# Fitting a nanobody to a strand edge of protocadherin gamma-C4

An exposed β-strand edge poses a double chemical problem: its backbone needs precisely aligned hydrogen-bond partners, while the hydrophobic side chains beside it need covering without burying nearby charges. The target here, a cadherin domain of human protocadherin gamma-C4, presented such a site.

Target sequence: PRQQLDLEIGEAAPPGQRFPLEKAQDADVGSNSISSYRLSSNEHFALDVKKRSDGSLVPELLLEKPLDREKQSDYRLVLTAVDGGNPPRSGTAELRVSVLDVNDNAPAF

Starting nanobody: DVQLVESGGGLVQPGGSLRLSCAASGFTFSDYGMGWFRQAPGKEREFIGAISGSGLAIFYAISEKGRFTISRDNSKNTLYLQMNSLRPEDTAVYYCAKDKDPTFTWTLDYDYWGQGTLVTVSS

Co-folded model of the target and the binder:
């Protein structure tokens, strides 16, 4: 089954903030290590990929433009992971980004 | 010394709810992201999700119609996992984990783990 990932971000998050994501599950990808990630087109987020100390790749969502919950409070993006096989296999996950209202919505108060 | 202690597990019927707690000590709790994991017998450990140090950003790797909610109370140095609409396949030992580096959000690389709390879902 296709993986679904949910990210909740406060509206006040500054551009430049990074959100590491869990690497894709192997359900649609063979035993090969993930070699690349791609993100579906959108106006606010870019994808960057960092290497962990064990050599595995971690996709990071990068906020490039400010969020405005009144303009758009939800984003549905597709993250694609491609392994290094021959032929390469790929898997996808739906990434849902929800924009939280105001600073005080966190349950920590 | 860093210490994480999970609690709140137990036996629950399908459709029930549990709130797990993770009491943290030995570090500045609010500076670090935290994660929840689970491991069913004979299975690999599964990542559930992560929460930033402030609690204002939350990532879920397991999202089944919003059944699980991660939160934290920095005044009590406690991380929470609220689990609703539980199913037998949710039976596992649940672990909290501390992100290795202080960051605004998280690194998804964990250096300290709790001992785990068992959740059993059966009729």
């Amino acid at each position: 089954p296709r993986q679904q990932l949910d990210l909740e971000i406060g509206e006040a998050a500054p551009p430049g903030q990074r959100f590491p994501l869990e690497k894709a599950q192997d359900a649609d990808v063979g035993s090969n290590s993930i070699s690349s990630y791609r993100l579906s087109s959108n106006e606010h987020f870019a994808l960057d990929v960092k290497k962990r100390s064990d050599g595995s790749l971690v996709p990071e969502l990068l906020l490039e433009k400010p969020l405005d919950r009144e303009k758009q409070s939800d984003y549905r993006l597709v993250l694609t992971a491609v392994d290094g096989g021959n032929p390469p296999r790929s898997g996808t996950a739906e990434l849902r980004v929800s924009v939280l209202d105001v600073n005080d919505n966190a349950p920590a108060f | 010394d860093v210490q994480l202690v999970e609690s709140g597990g137990g036996l629950v019927q399908p459709g029930g709810s549990l709130r797990l707690s993770c009491a943290a000590s030995g570090f500045t709790f609010s500076d670090y992201g935290m994660g929840w994991f689970r491991q069913a017998p004979g299975k690999e450990r599964e990542f559930i999700g992560a929460i930033s140090g402030s609690g204002l950003a939350i990532f879920y790797a397991i999202s089944e119609k919003g059944r699980f909610t991660i939160s934290r109370d920095n005044s009590k140095n406690t991380l929470y996992l609220q689990m609703n609409s539980l199913r037998p396949e949710d039976t596992a030992v649940y672990y909290c984990a501390k992100d290795k580096d202080p960051t605004f959000t998280w690194t998804l690389d964990y250096d300290y783990w709790g001992q785990g709390t068992l959740v059993t879902v059966s009729s």

All structures and binding effects below came from computational prediction, with none measured at the bench. Numbering is sequential along each chain, not by an antibody scheme.

In the starting model, the binder's Leu56 and Ile58 in CDR2 and framework Tyr60 paired backbone to backbone with target Gly10, Glu8 and Asp6, respectively. CDR3 lay over the target's Gln17 to Glu22 stretch. All mutations were in the binder.

## Trial 1: T105G+W106F+T107S

In CDR3, Thr105 touched target Gln17 and Phe19 and hydrogen-bonded to the Arg18 backbone. Trp106 lay against target Leu7, Phe19 and Pro20, bonding to the proline's backbone, while Thr107 had no consistent partner. The variant scored below the starting design. It could not be placed reliably. Lost hydrogen bonds were a plausible cause, but no single mutation could be blamed.

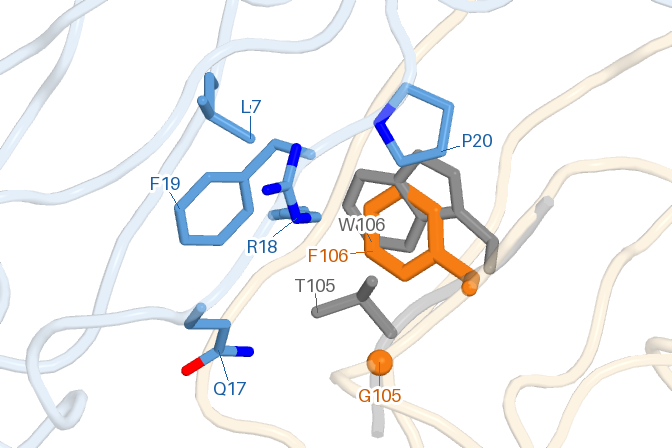
W106F and T105G near target Leu7 and Gln17 to Pro20, with old side chains gray, new ones orange and target residues blue. Each close-up shows one of several predicted models, with close polar atoms joined by dashes; some don't hold up in repeat predictions, and the text doesn't count them.

## Trial 2: A57T+I58M+L108Y

Ala57 rested on target Phe19, Ile58 paired with the target's Glu8 backbone, and Leu108 in CDR3 met target Pro20 and Glu22. Predicted binding was weaker than for the start. No dependable binding geometry emerged. Added bulk at 57 or 108 may have crowded the interface, though the three effects could not be separated.

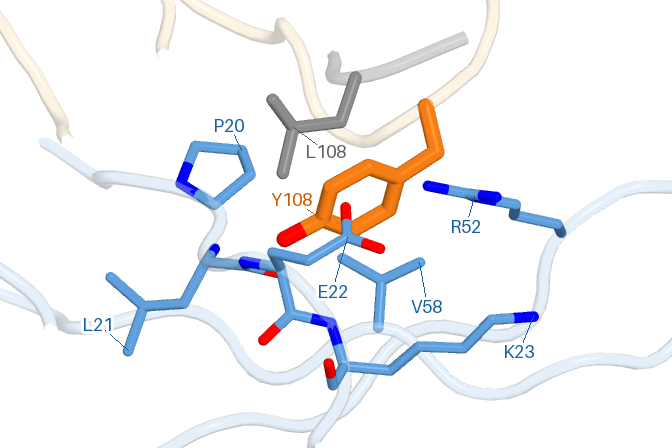
L108Y overlaid on the earlier pose, near target Pro20, Leu21 and Glu22.

## Trial 3: T107L

Thr107, which sat between two contacting CDR3 residues without steadily touching the target itself, became leucine. This came out behind the start in the prediction. The binder's position was uncertain, so contacts offered no explanation, although threonine may have helped shape the loop.

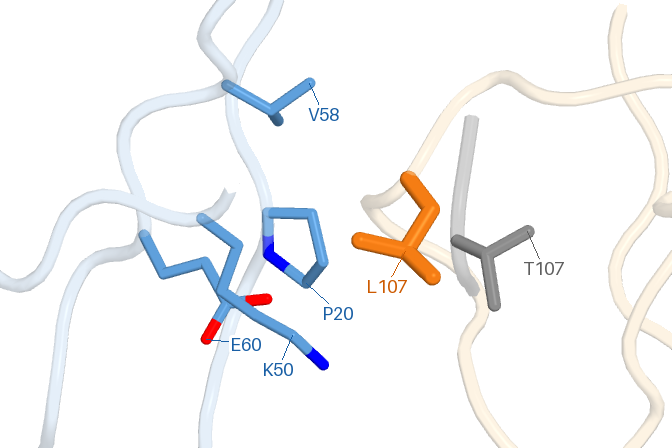
T107L overlaid on the earlier pose, with target Pro20, Lys50, Val58 and Glu60.

## Trial 4: L56F

Leu56 held one end of the paired strand through a backbone hydrogen bond to target Gly10. With phenylalanine there, the starting nanobody was predicted to bind more weakly. The model did not settle on a complex. Either residue can make that backbone bond, so the difficulty presumably lay in seating the ring in this particular sequence.

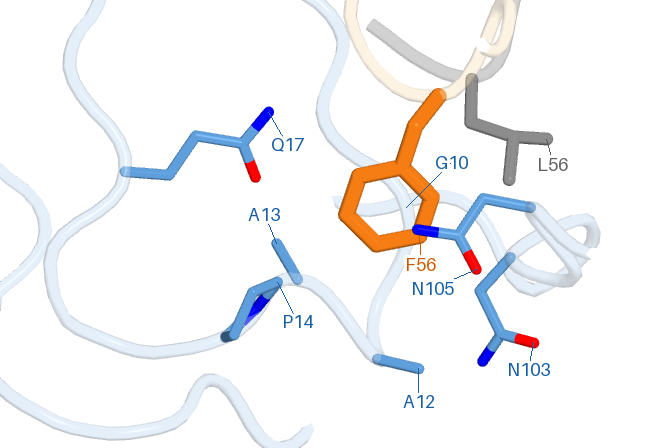
L56F near target Gly10, Ala13, Pro14 and Gln17.

## Trial 5: T107F

Phenylalanine replaced Thr107, putting an aromatic ring at a position with no regular target partner. The mutation was predicted to be harmful. No new contacts could be trusted. As with leucine, a larger hydrophobic group may have disturbed the loop beside the binder's Trp106.

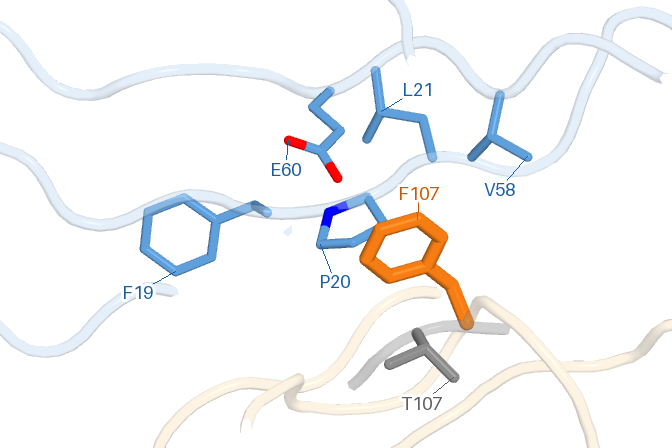
T107F superimposed on the earlier pose, near target Phe19, Pro20 and Leu21.

## Trial 6: A57I

Ala57, whose methyl group lay against target Phe19, became isoleucine. The variant scored below the start. Its docking was unresolved, but a branched side chain in such close quarters could have pushed the paired strands apart.

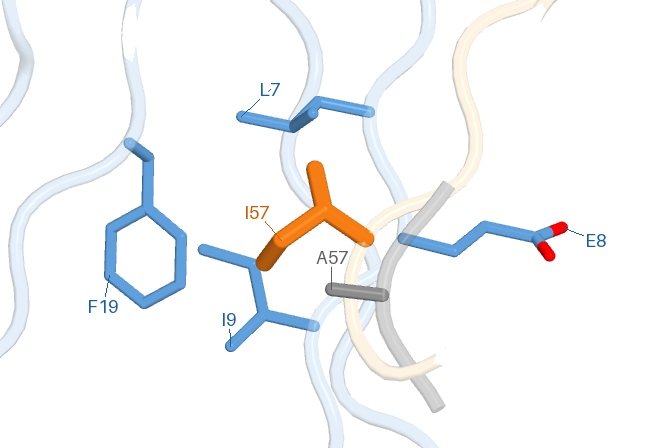
A57I with target Leu7, Glu8, Ile9 and Phe19.

## Trial 7: A57N

The same alanine on target Phe19 was exchanged for polar asparagine. Predicted binding was weaker than for the start, and the placement was again unreliable. With both a hydrophobic and a polar replacement behind alanine, limited room was the simplest inference.

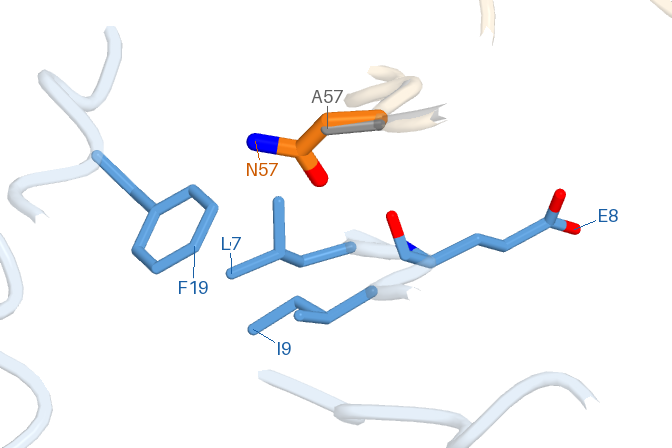
A57N overlaid on the earlier pose, with target Leu7, Glu8, Ile9 and Phe19.

## Trial 8: T107V

Valine kept the branched shape of Thr107, which lacked a steady target contact, while swapping its hydroxyl for a methyl. It came out behind the start in the prediction, without a well-defined complex. Size alone could therefore hardly explain the results at 107. The hydroxyl may have supported the loop or simply suited a solvent-facing position.

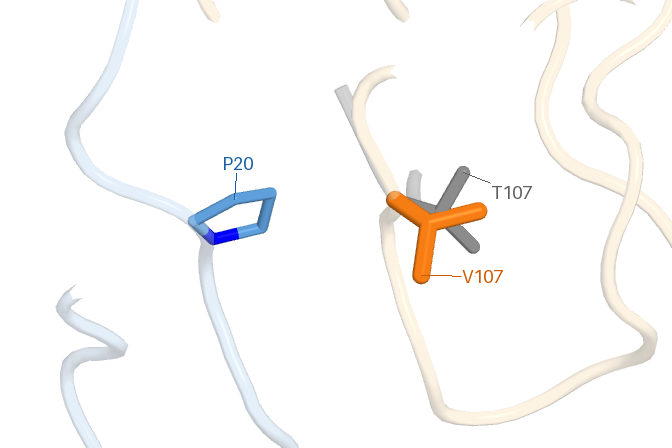
T107V beside target Pro20.

## Trial 9: L56M

Leu56, the backbone partner of target Gly10, became methionine. This variant was predicted to bind more tightly than the start and became the running best. Met56 kept the backbone bond and also reached target Val102. Its flexible, unbranched chain probably added hydrophobic contact without straining the strand pairing.

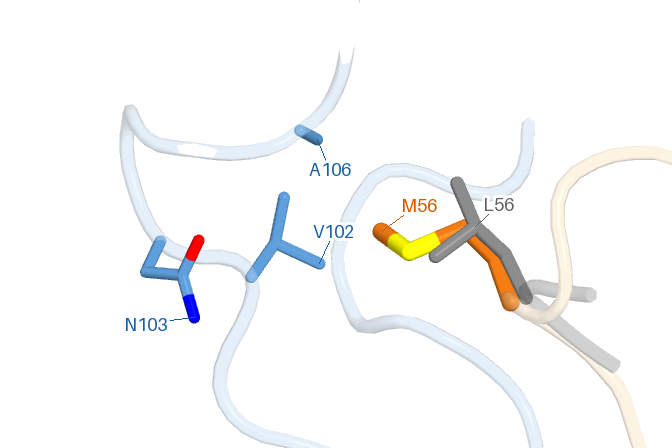
L56M with target Val102, Asn103 and Ala106.

## Trial 10: W106F

On the Met56 design, phenylalanine replaced Trp106, which had covered target Leu7, Phe19 and Pro20 and hydrogen-bonded to the Pro20 backbone. The variant scored far below the running best. No credible docking remained. Phenylalanine has a smaller surface and lacks the indole NH, so aromatic character alone was apparently not enough.

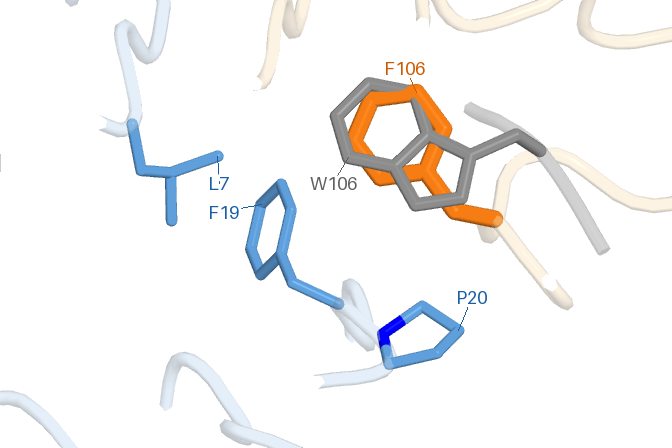
W106F with target Leu7, Phe19 and Pro20.

## Trial 11: F59Y

Phe59 in CDR2 sat among target Leu5, Leu7, Leu21 and Glu22, and tyrosine added a hydroxyl to its ring. In the Met56 design, this was predicted to be harmful. The complex was too uncertain to show why. A hydroxyl can be costly to bury among leucines unless it finds a partner.

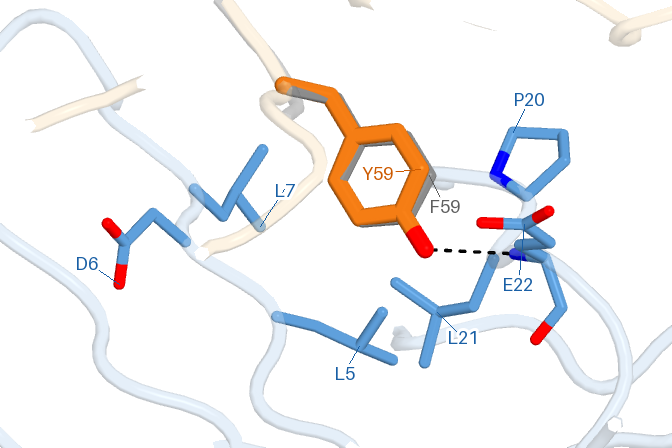
F59Y near target Leu5, Leu7, Leu21 and Glu22.

## Trial 12: M56Y

Tyrosine replaced Met56, which had bonded to the target's Gly10 backbone and leaned on its Val102. Predicted binding was much weaker than for the running best. The binder had no dependable orientation. Losing methionine's contact while having to accommodate a rigid, hydroxyl-tipped ring may have been responsible.

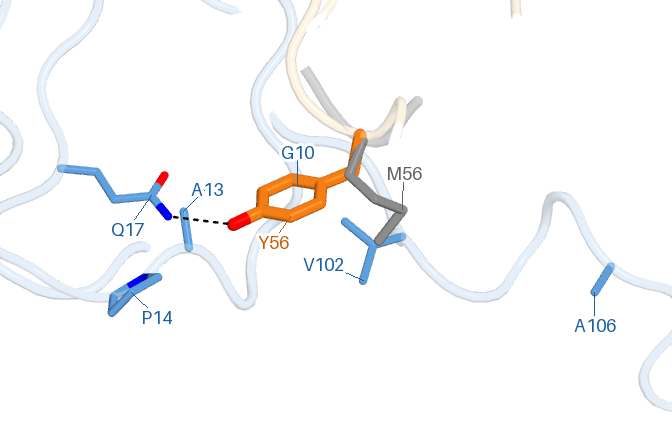
M56Y near target Gly10, Ala13, Gln17 and Val102.

## Trial 13: F104K

Phe104 in CDR3, which lay against target Gln17 in the Met56 design, became lysine. The variant came out ahead in the prediction, so the running best now carried Met56 and Lys104. Lysine made no lasting target contact, leaving the gain unexplained by the interface. A polar residue may have suited this peripheral position better than a hydrophobic ring.

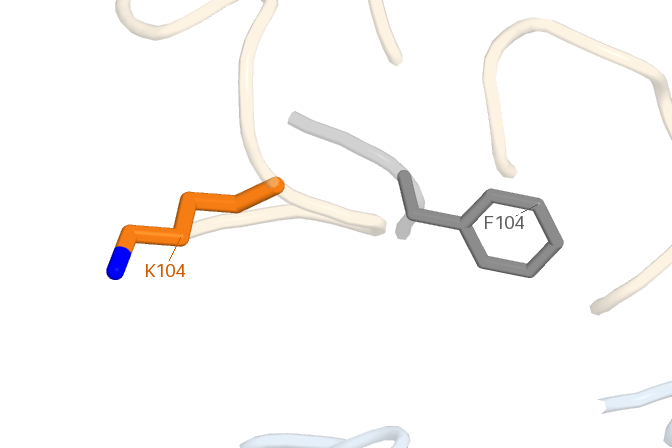
F104K, with the old binder overlaid on the new pose and no target residue near enough to draw.

## Trial 14: L108W

Leu108 spanned target Pro20, Leu21 and Glu22 before being changed to tryptophan. The result scored below the running best. Trp108 retained target Leu21 and Glu22 but lost Pro20, while the binder's Tyr60 gained contact with target Glu8. The bulky indole seemed to fit less well than leucine, and the extra contact elsewhere apparently did not compensate.

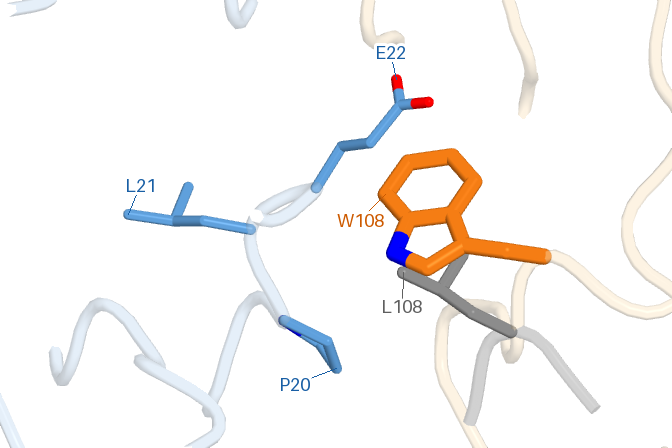
L108W with target Pro20, Leu21 and Glu22.

## Trial 15: W106M

Methionine took the place of Trp106, which still sat on target Leu7, Phe19 and Pro20 and bonded to the Pro20 backbone. This nanobody was predicted to bind far more weakly than the running best, and it could not be positioned with confidence. Like phenylalanine, methionine offers neither the broad indole face nor its hydrogen-bond donor, suggesting that one or both mattered.

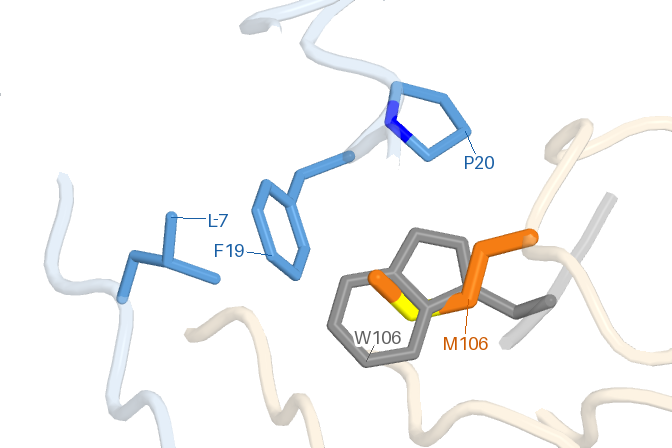
W106M with target Leu7, Phe19 and Pro20.

## Trial 16: F59Y

Phe59, still touching target Leu5, Leu7, Leu21 and Glu22, was changed to tyrosine with Lys104 now present. The mutation was predicted to be harmless, scoring about level with the running best, and was not carried forward. Tyr59 kept those contacts and hydrogen-bonded to the target's Glu22 backbone. That bond may have just repaid the cost of desolvating the hydroxyl. The contrast with trial 11 suggested that the surrounding sequence mattered.

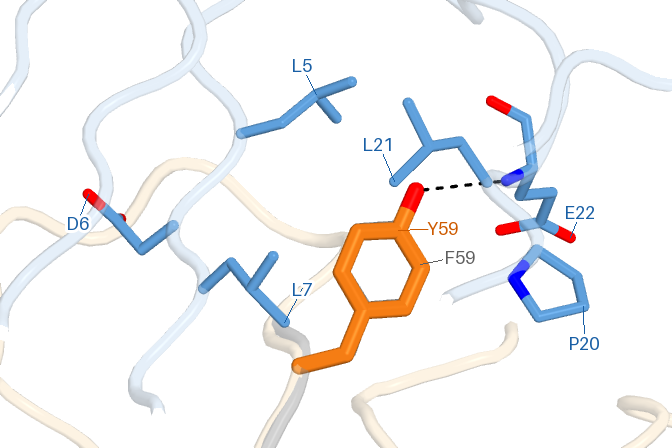
F59Y beside target Leu5, Leu7, Leu21 and Glu22.

## Trial 17: M56F+D101E+K104S

Met56 touched target Gly10 and Val102 and made the backbone bond to Gly10, whereas the binder's Asp101 and Lys104 in CDR3 had no steady partners. Predicted binding was stronger, and this variant became the running best.

Phe56 kept the backbone bond but now lay against target Ala13, Gln17 and Phe19. Ser104 hydrogen-bonded to target Gln17, and Glu101 made no consistent contact. Ring packing and a new polar bond around the same glutamine could explain the gain. None of the mutations could be credited alone, especially since phenylalanine at 56 had scored below leucine in trial 4.

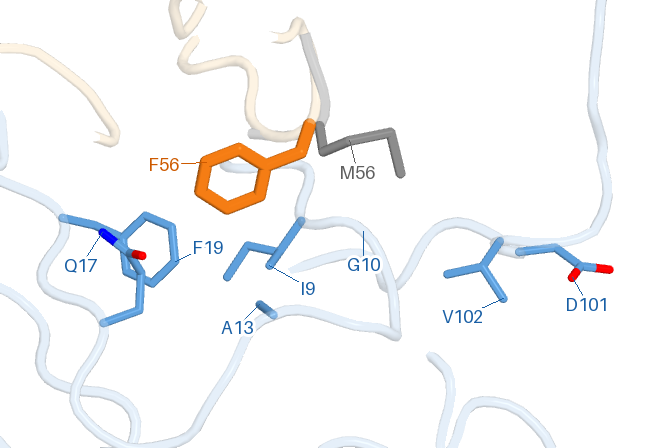
M56F near target Gly10, Ala13, Gln17, Phe19 and Val102.

## The best design and what the target favored

The design from trial 17 was the best overall, differing from the start by L56F+D101E+F104S. It scored far above the start, although its predicted interface was only moderately confident.

Final sequence: DVQLVESGGGLVQPGGSLRLSCAASGFTFSDYGMGWFRQAPGKEREFIGAISGSGFAIFYAISEKGRFTISRDNSKNTLYLQMNSLRPEDTAVYYCAKDKEPTSTWTLDYDYWGQGTLVTVSS

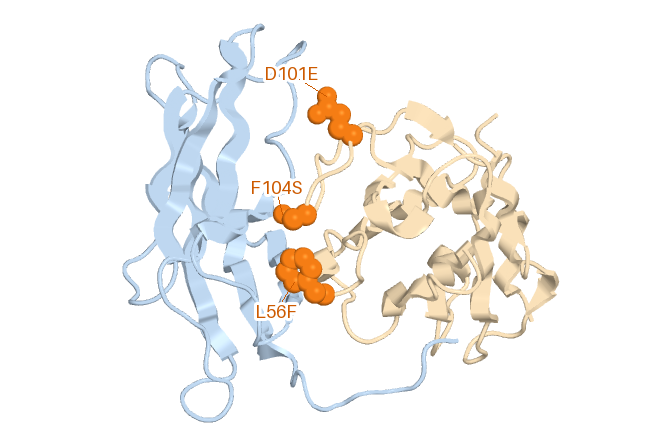
The final complex, with the target pale blue, the binder pale orange and side chains that differ from the start as orange spheres.

The predictions favored a binder whose backbone at 56, 58 and 60 paired with target Gly10, Glu8 and Asp6. Along that binder strand, they preferred a small alanine at 57 against target Phe19 and phenylalanine at 59 among the target's leucines, where tyrosine was at best neutral. Position 56 suited a hydrophobic side chain in a context-dependent way: methionine helped alone, phenylalanine came out ahead only alongside Glu101 and Ser104, and tyrosine fell far behind.

In CDR3, the strongest predicted preference was for Trp106, which both covered the target's Leu7, Phe19 and Pro20 and bonded to its backbone. The binder's Thr105 supplied another bond to the target backbone, though it was never varied alone. The predictions also favored a polar residue at 104, threonine at 107 and leucine at 108. They argued against enlarging 57 or 108, shrinking 106, or making 107 hydrophobic merely because it appeared to touch nothing.